Client: The site on this DUF3630 family protein, from a Chitinophagaceae bacterium, sets a strand's polar backbone beside a partly hydrophobic helix. How can a nanobody satisfy both?

Target: MSVTLRTNLGSTEAVLSDDGTLNLFYQIADIVSRDLKVRFLQKEDDVDSVNWIFRYKGQNFTLHYSIYNGISILPAASKDAERNNKVLTEMAIVVGSRLDNGTAVRKRA

Starting nanobody: QVQLQESGGGLVQAGGSLRLSCAASGSISDSNLMGWYRQAPGKQREFVAISVKNVVIFAGSVKGRFTISRDNAKNTVYLQMNSLEPEDTAVYYCNVETDDNDYWGQGTQVTVSA

Backbone model:
């Protein structure tokens, strides 16, 4: 699985899919909940986007989906970019390992 | 103890390619992170790419131009850098993260001329 860490003006996000679907978003949300051992604190579902907020390692993050941007994880508030990059990298590895790039086991459906 | 040795840096014209190698000595498993960071003069060190198991992660600025590969039998990670731009000029550092420690190479200079 290939993930992109995108930094714009000191704010970083982990792009998990450029053109993901709402069903893929729910799969990733399930992975985040189970494998990062977090609960979603707020779920904000709008016409064009879905934003689910969770806390991980003392920081708030949003799992984001939109029909324009795909699926990403981003910090809820600006803080130390280096720390955010490290935590985002950890989360991206967990999600990517569970989704497995193109393996028959993961993508049989 | 892990020691890292980078190689493959140098001077190249814009649009060119370079391949960096990082050989690790010591005990490294395929579940350990191996990757690349870079630091340009007067700037903070920035993430470039990581390889671990079946996952690769890229900085947005290098997506589509750089690829990362790993030879676990040789404890070596490679960074293939294509379509190089002057803004890619930096010292490139190999990084290995194990359960206990982070290890860093001494760096290899990459210079991209216009």
């Amino acid at each position: 699985m290939s993930v992109t860490l995108r930094t714009n003006l000191g704010s970083t996000e982990a792009v998990l899919s450029d053109d993901g679907t709402l069903n893929l978003f729910y799969q990733i949300a399930d992975i985040v909940s189970r494998d990062l051992k977090v609960r979603f604190l707020q779920k904000e579902d709008d016409v064009d986007s879905v934003n689910w907020i969770f806390r991980y390692k003392g920081q708030n993050f949003t799992l984001h989906y939109s029909i324009y941007n795909g699926i990403s994880i981003l910090p809820a508030a600006s803080k130390d970019a280096e720390r955010n990059n490290k935590v985002l990298t950890e989360m991206a590895i967990v999600v990517g390992s569970r989704l497995d790039n193109g393996t028959a086991v993961r993508k049989r459906a | 103890q892990v020691q890292l040795q980078e190689s493959g840096g140098g001077l190249v014209q814009a649009g060119g390619s370079l391949r960096l190698s990082c050989a690790a000595s010591g005990s490294i498993s395929d579940s350990n992170l191996m990757g690349w960071y870079r630091q340009a003069p007067g700037k903070q060190r920035e993430f470039v790419a990581i390889s671990v198991k079946n996952v690769v992660i890229f900085a947005g600025s290098v997506k589509g131009r750089f690829t990362i590969s790993r030879d676990n039998a040789k404890n070596t990670v490679y960074l293939q850098m294509n379509s190089l731009e002057p803004e890619d000029t930096a010292v490139y550092y190999c990084n290995v993260e194990t359960d206990d420690n982070d290890y860093w190479g001494q760096g290899t200079q990459v210079t991209v001329s216009a």

Consultant: Mainly through CDR2, which pairs with the target's strand from Met1 to Leu5 and leans on the helix around Ile93. All structures and outcomes here are computed, not observed. Numbering is sequential along each chain. Each design builds on, and is compared with, the best so far, called the reference.

Client: The binder's Leu33, in CDR1, grazes target Ile93, while Ile57, in CDR2, rests on target Val3 and Leu5. Are Leu33Pro and Ile57Leu worth making?

Consultant: Probably not; binding is predicted to fall. No reliable pose emerges. Proline's rigidity or leucine's different branching could be responsible.

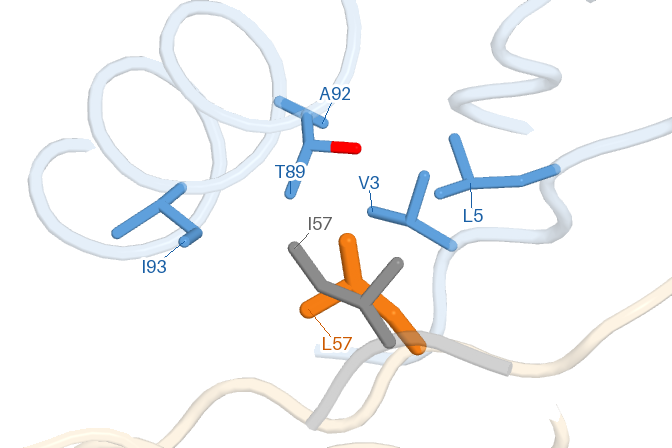
Ile57Leu near target Val3, Leu5 and Ile93, with the old side chain gray, the new one orange and target residues blue. Throughout, dashed lines are the polar contacts of just the one model drawn; some don't hold up in repeat predictions, and the text doesn't count them.

Client: Does Leu33Phe alone, at that light contact, make the binder less effective?

Consultant: Yes, less effective in the prediction. The placement becomes uncertain, perhaps because a rigid ring fits poorly beside the helix.

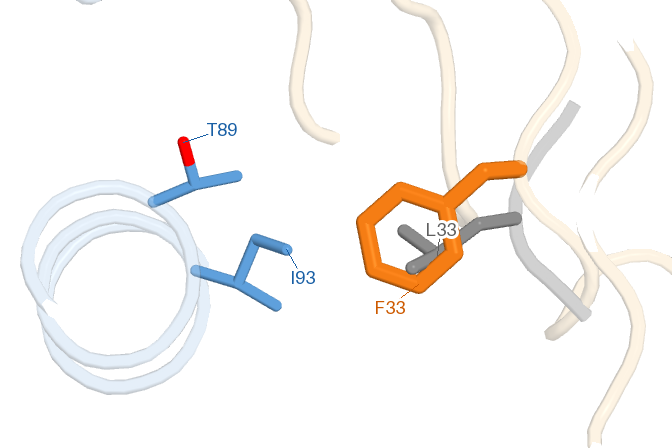
Leu33Phe with target Thr89 and Ile93.

Client: Next to Ile57, the binder's Phe58 shares backbone hydrogen bonds with target Val3 and Leu5. Stronger or weaker with Ile57Met and Phe58Leu?

Consultant: Much weaker, as modelled, with no dependable pose. Leucine keeps the same backbone groups, so I suspect methionine fits less snugly than isoleucine.

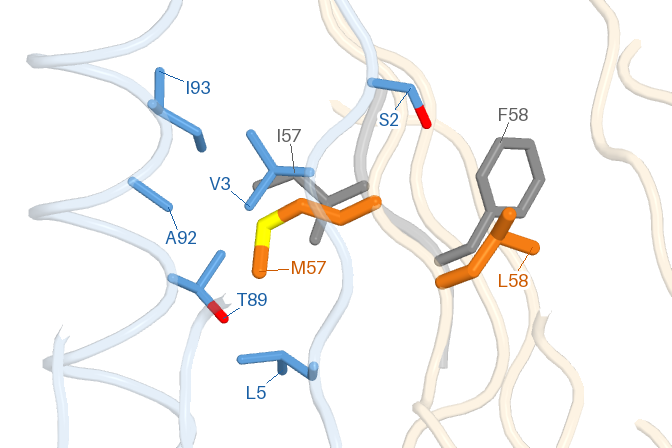
Ile57Met and Phe58Leu near target Ser2, Val3 and Leu5.

Client: The binder's Val55 lies against target Ile93 and Gly96. Is Val55Asp worthwhile, with Phe58Tyr on the paired strand?

Consultant: Probably not; a large loss is predicted, and no clear pose survives. Burying a carboxylate against a nonpolar surface is the likelier cost.

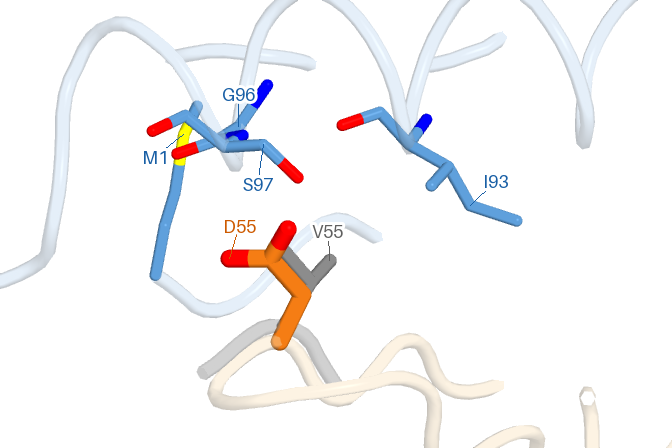
Val55Asp, overlaid on the reference pose, near target Ile93 and Gly96.

Client: The binder's Asn54 hydrogen-bonds to target Asp100 and the Met1 backbone. Does Asn54Thr, with Phe58Tyr, weaken binding?

Consultant: No, predicted binding improves, making this the reference. Both positions keep their bonds, and Thr54 also nestles against Asp100. That may help, though neither replacement can be credited separately.

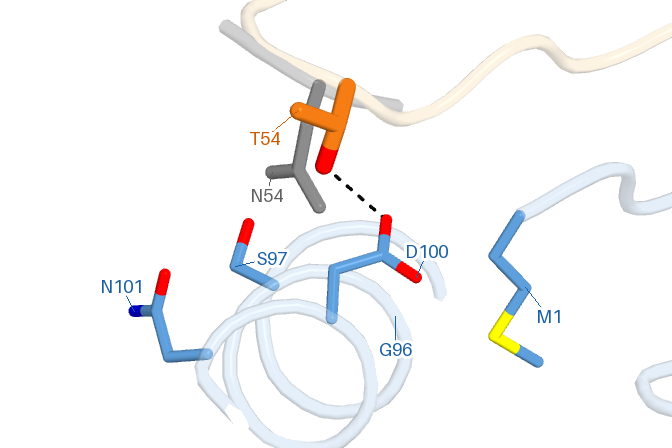
Asn54Thr with target Met1, Ser97 and Asp100.

Client: The binder's Ile57 now touches target Val3, Leu5 and Thr89. Stronger or weaker with Ile57Asn?

Consultant: Far weaker, by prediction, and without a settled pose. An amide probably sheds water here without finding hydrogen-bond partners.

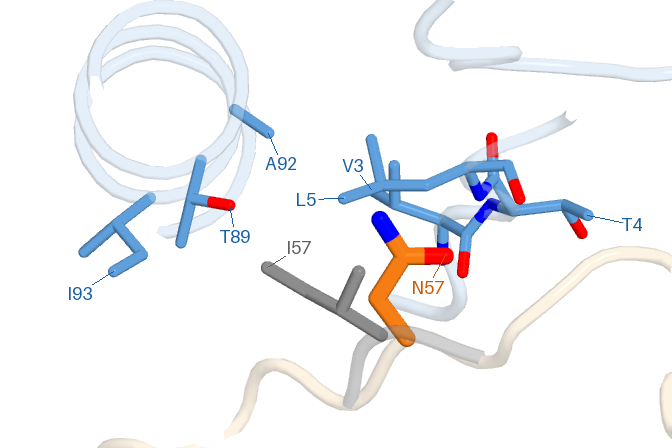
Ile57Asn, overlaid on the reference pose, near target Val3, Leu5 and Thr89.

Client: The binder's Val56 touches target Ser2 and pairs with the backbone of Met1 and Val3. Is Val56His worth it?

Consultant: Not for binding; little change is expected, so the reference stays. The Ser2 contact goes but the pairing holds, suggesting that the backbone matters most here.

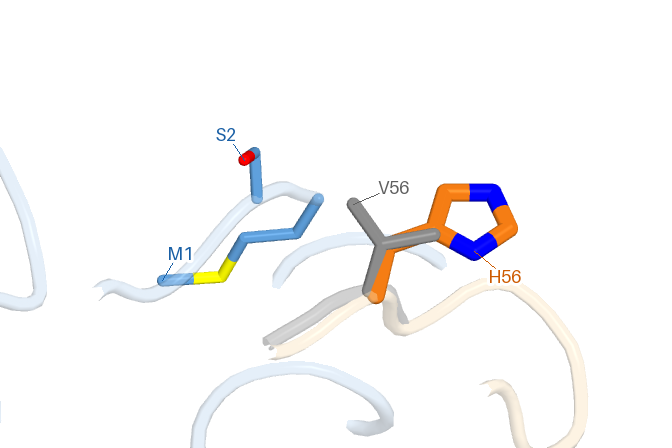
Val56His beside target Met1 and Ser2.

Client: The binder's Thr54 engages target Met1 and Asp100, and Tyr58 pairs with the strand. Do Thr54Val and Tyr58Trp reduce binding?

Consultant: Yes, sharply, in a prediction that finds no trustworthy pose. Valine lacks a hydroxyl for Asp100, and tryptophan may be too bulky; either could explain it.

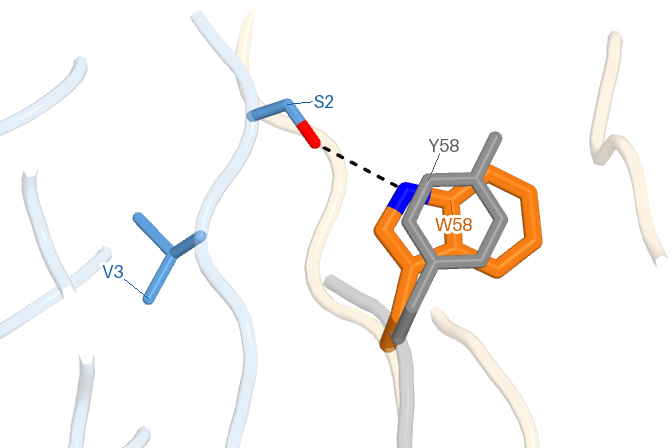
Tyr58Trp near target Ser2 and Val3.

Client: The binder's Ala59 just brushes target Thr4 and Leu5. Stronger or weaker with Ala59Ser?

Consultant: Neither; predicted binding is comparable, and alanine stays. Serine remains equally peripheral, apparently offering the target little.

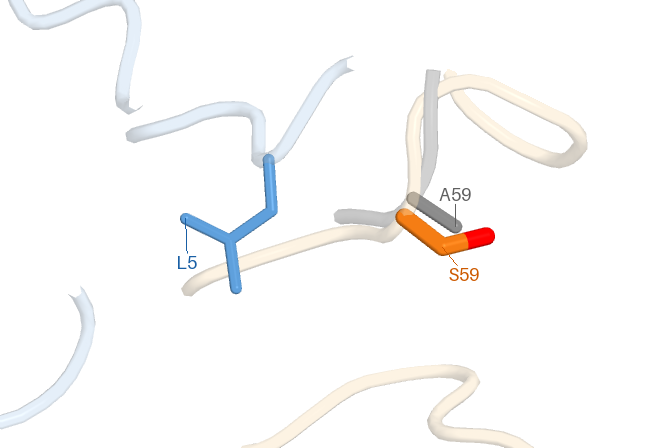
Ala59Ser near target Leu5.

Client: The binder's Leu33 now has no steady contact, while Val56 pairs with the strand and touches target Ser2. Are Leu33Lys and Val56Thr worthwhile?

Consultant: Probably, yes. A gain is predicted, and both enter the reference. Lys33 reaches target Ile93, plausibly with its flexible hydrocarbon stem. Thr56, a polar residue suited to strands, keeps the pairing but loses Ser2. Either could supply the gain.

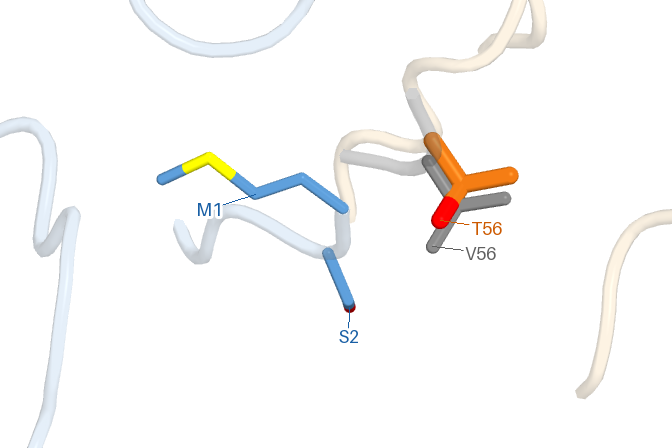
Val56Thr beside target Met1 and Ser2.

Client: Asn32, in the binder's CDR1, has no lasting target contact. Does Asn32Lys hurt?

Consultant: No; it is modelled as about equally effective and is not kept. Lysine finds no steady partner either.

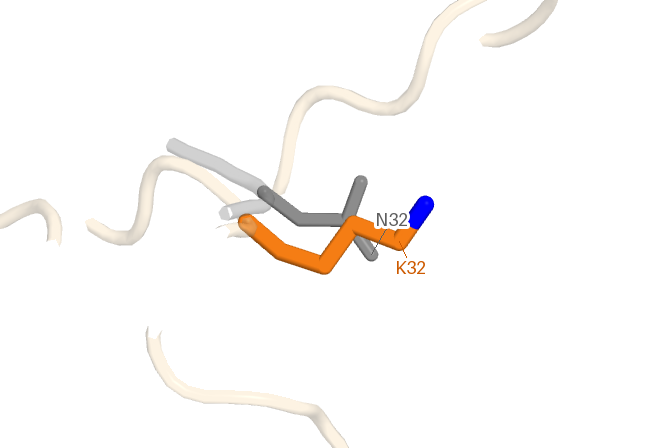
Asn32Lys, with no target residue close enough to draw.

Client: Stronger or weaker with Ile57Tyr and Ala59Ser, changing the binder's packing on target Val3, Leu5 and Thr89 and its light touch on Thr4?

Consultant: Much weaker, as computed, with no convincing pose. Ala59Ser alone is neutral, which points to tyrosine crowding the space between strand and helix.

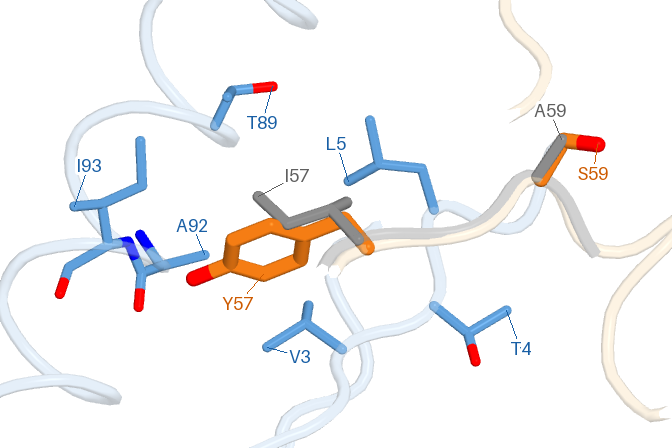
Ile57Tyr and Ala59Ser, overlaid on the reference pose, near target Val3, Leu5 and Thr89.

Client: Is Ile57His, a smaller ring against those same residues, worth it?

Consultant: Probably not; predicted binding drops steeply, and the pose is unresolved. Taken together, the variants suggest this spot needs both isoleucine's shape and its hydrophobicity.

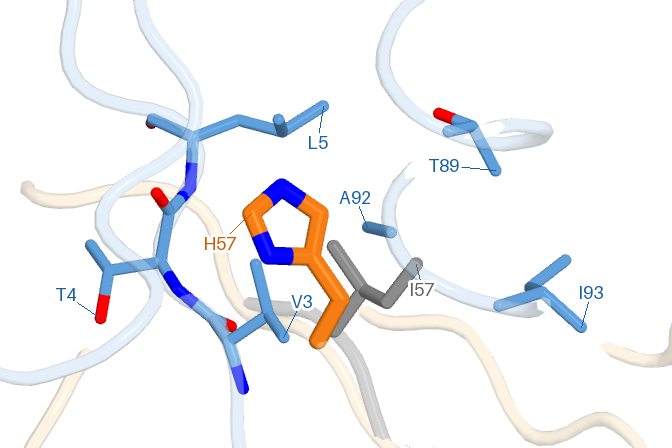
Ile57His, overlaid on the reference pose, near target Val3, Leu5 and Ile93.

Client: The binder's Val52 rests on target Ile93, and Thr56 pairs with Met1 and Val3. Do Val52Tyr and Thr56Asp make it less effective?

Consultant: Yes, according to the prediction. Both keep their contacts, leaving the loss unexplained. Tyrosine's bulk and aspartate's low strand propensity are possibilities.

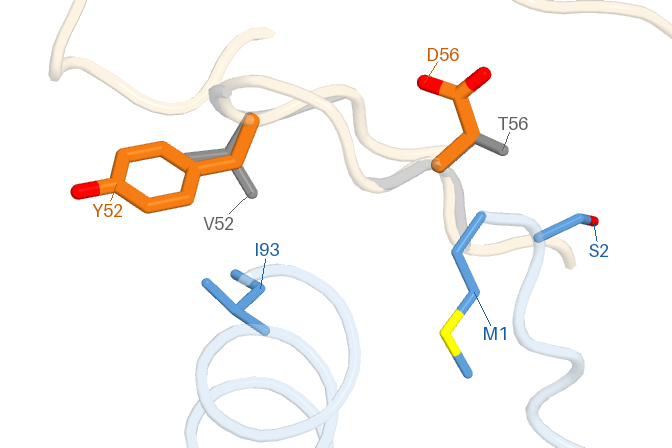
Val52Tyr and Thr56Asp with target Met1, Ser2 and Ile93.

Client: Stronger or weaker with Thr54Lys, where the binder's threonine bonds to target Asp100 and Met1?

Consultant: Weaker, as modelled. Lysine keeps the Met1 bond and touches Asp100, but neither hydrogen-bonds to it nor forms a salt bridge. Elsewhere, the binder's Thr56 gains a bond to the Met1 backbone, while its Lys63 loses one to target Thr4. A short donor seems to suit Asp100 better than an opposite charge.

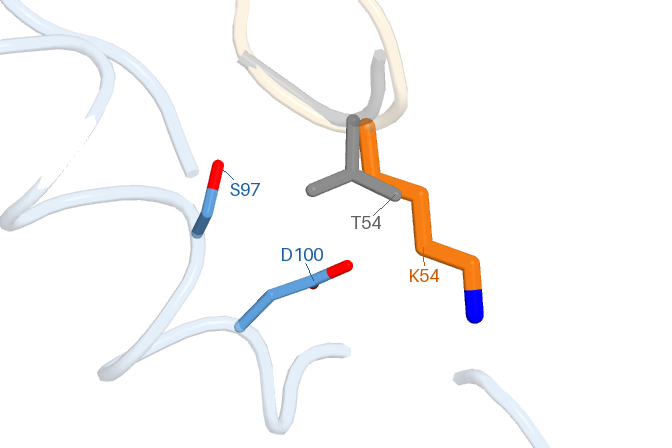
Thr54Lys beside target Ser97 and Asp100.

Client: The binder's Tyr58 pairs with target Val3 and Leu5. Is Tyr58Leu worthwhile?

Consultant: Not for binding; no real change is expected, so tyrosine stays. The backbone bonds persist without a ring, which further implicates methionine in the earlier Ile57Met and Phe58Leu design.

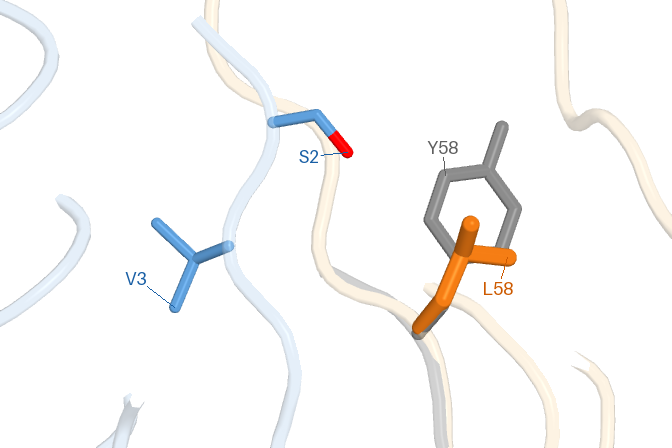
Tyr58Leu near target Ser2 and Val3.

Client: Does Val52Ala, trimming a side chain that meets target Ile93, weaken the binder?

Consultant: No, it is predicted to bind better and becomes the reference. Alanine still touches Ile93, and the binder's Lys53 now meets target Ser97. Less bulk may let the loop settle against the helix.

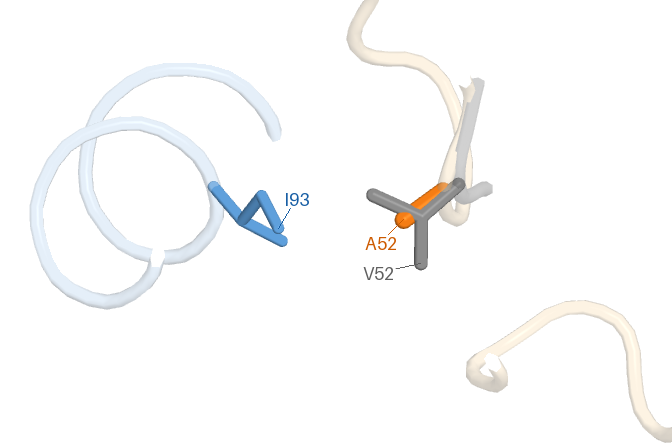
Val52Ala against target Ile93.

Client: Stronger or weaker with Tyr58His, at the position paired with target Val3 and Leu5?

Consultant: Stronger, by prediction, so it is kept. The backbone bonds remain, and the binder's Ile57 loses its contact with Leu5. Those contacts don't explain the gain.

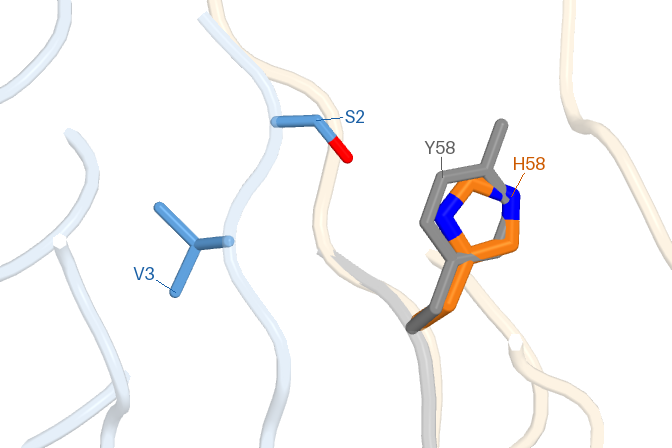
Tyr58His near target Ser2 and Val3.

Client: Which design is best overall?

Consultant: This one, carrying Leu33Lys, Val52Ala, Asn54Thr, Val56Thr and Phe58His. It is predicted to bind far better than the start, with a confidently modelled interface.

Final nanobody: QVQLQESGGGLVQAGGSLRLSCAASGSISDSNKMGWYRQAPGKQREFVAISAKTVTIHAGSVKGRFTISRDNAKNTVYLQMNSLEPEDTAVYYCNVETDDNDYWGQGTQVTVSA

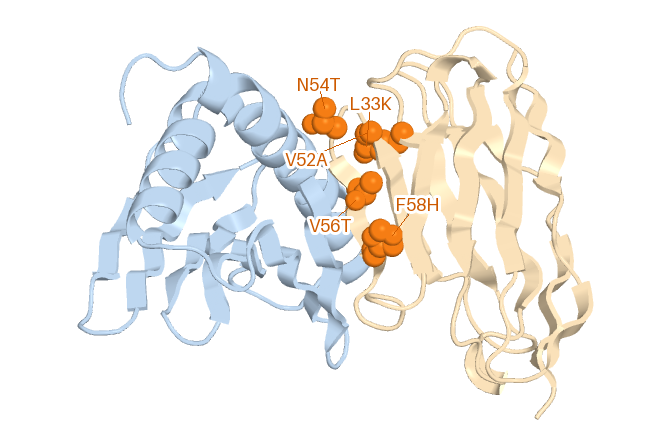
The final complex, with the target pale blue, the binder pale orange and side chains that differ from the start as orange spheres.

Client: So what does this target want from a binder?

Consultant: The predictions favor backbone pairing from binder positions 54, 56, 58 and 60 to target Met1, Val3 and Leu5. Side chains at 56 and 58 can vary, with threonine and histidine in the best design. Position 57 appears strictest, wanting isoleucine against target Val3, Thr89 and Ile93.

Along the helix, they favor a small residue at 52, nonpolar valine at 55 and a short hydrogen-bond donor at 54 for target Asp100, with the binder's Lys33 and Lys53 reaching Ile93 and Ser97. The binder's Phe47 covers target Leu5, while its Lys63 and Glu97 form salt bridges with target Asp18 and Lys86, though these positions are never varied.

They argue against polar or aromatic residues at 57, phenylalanine at 33 and lysine at 54. Less certainly, since these come only in paired replacements, avoid aspartate at 55, tyrosine at 52, valine at 54 and tryptophan at 58.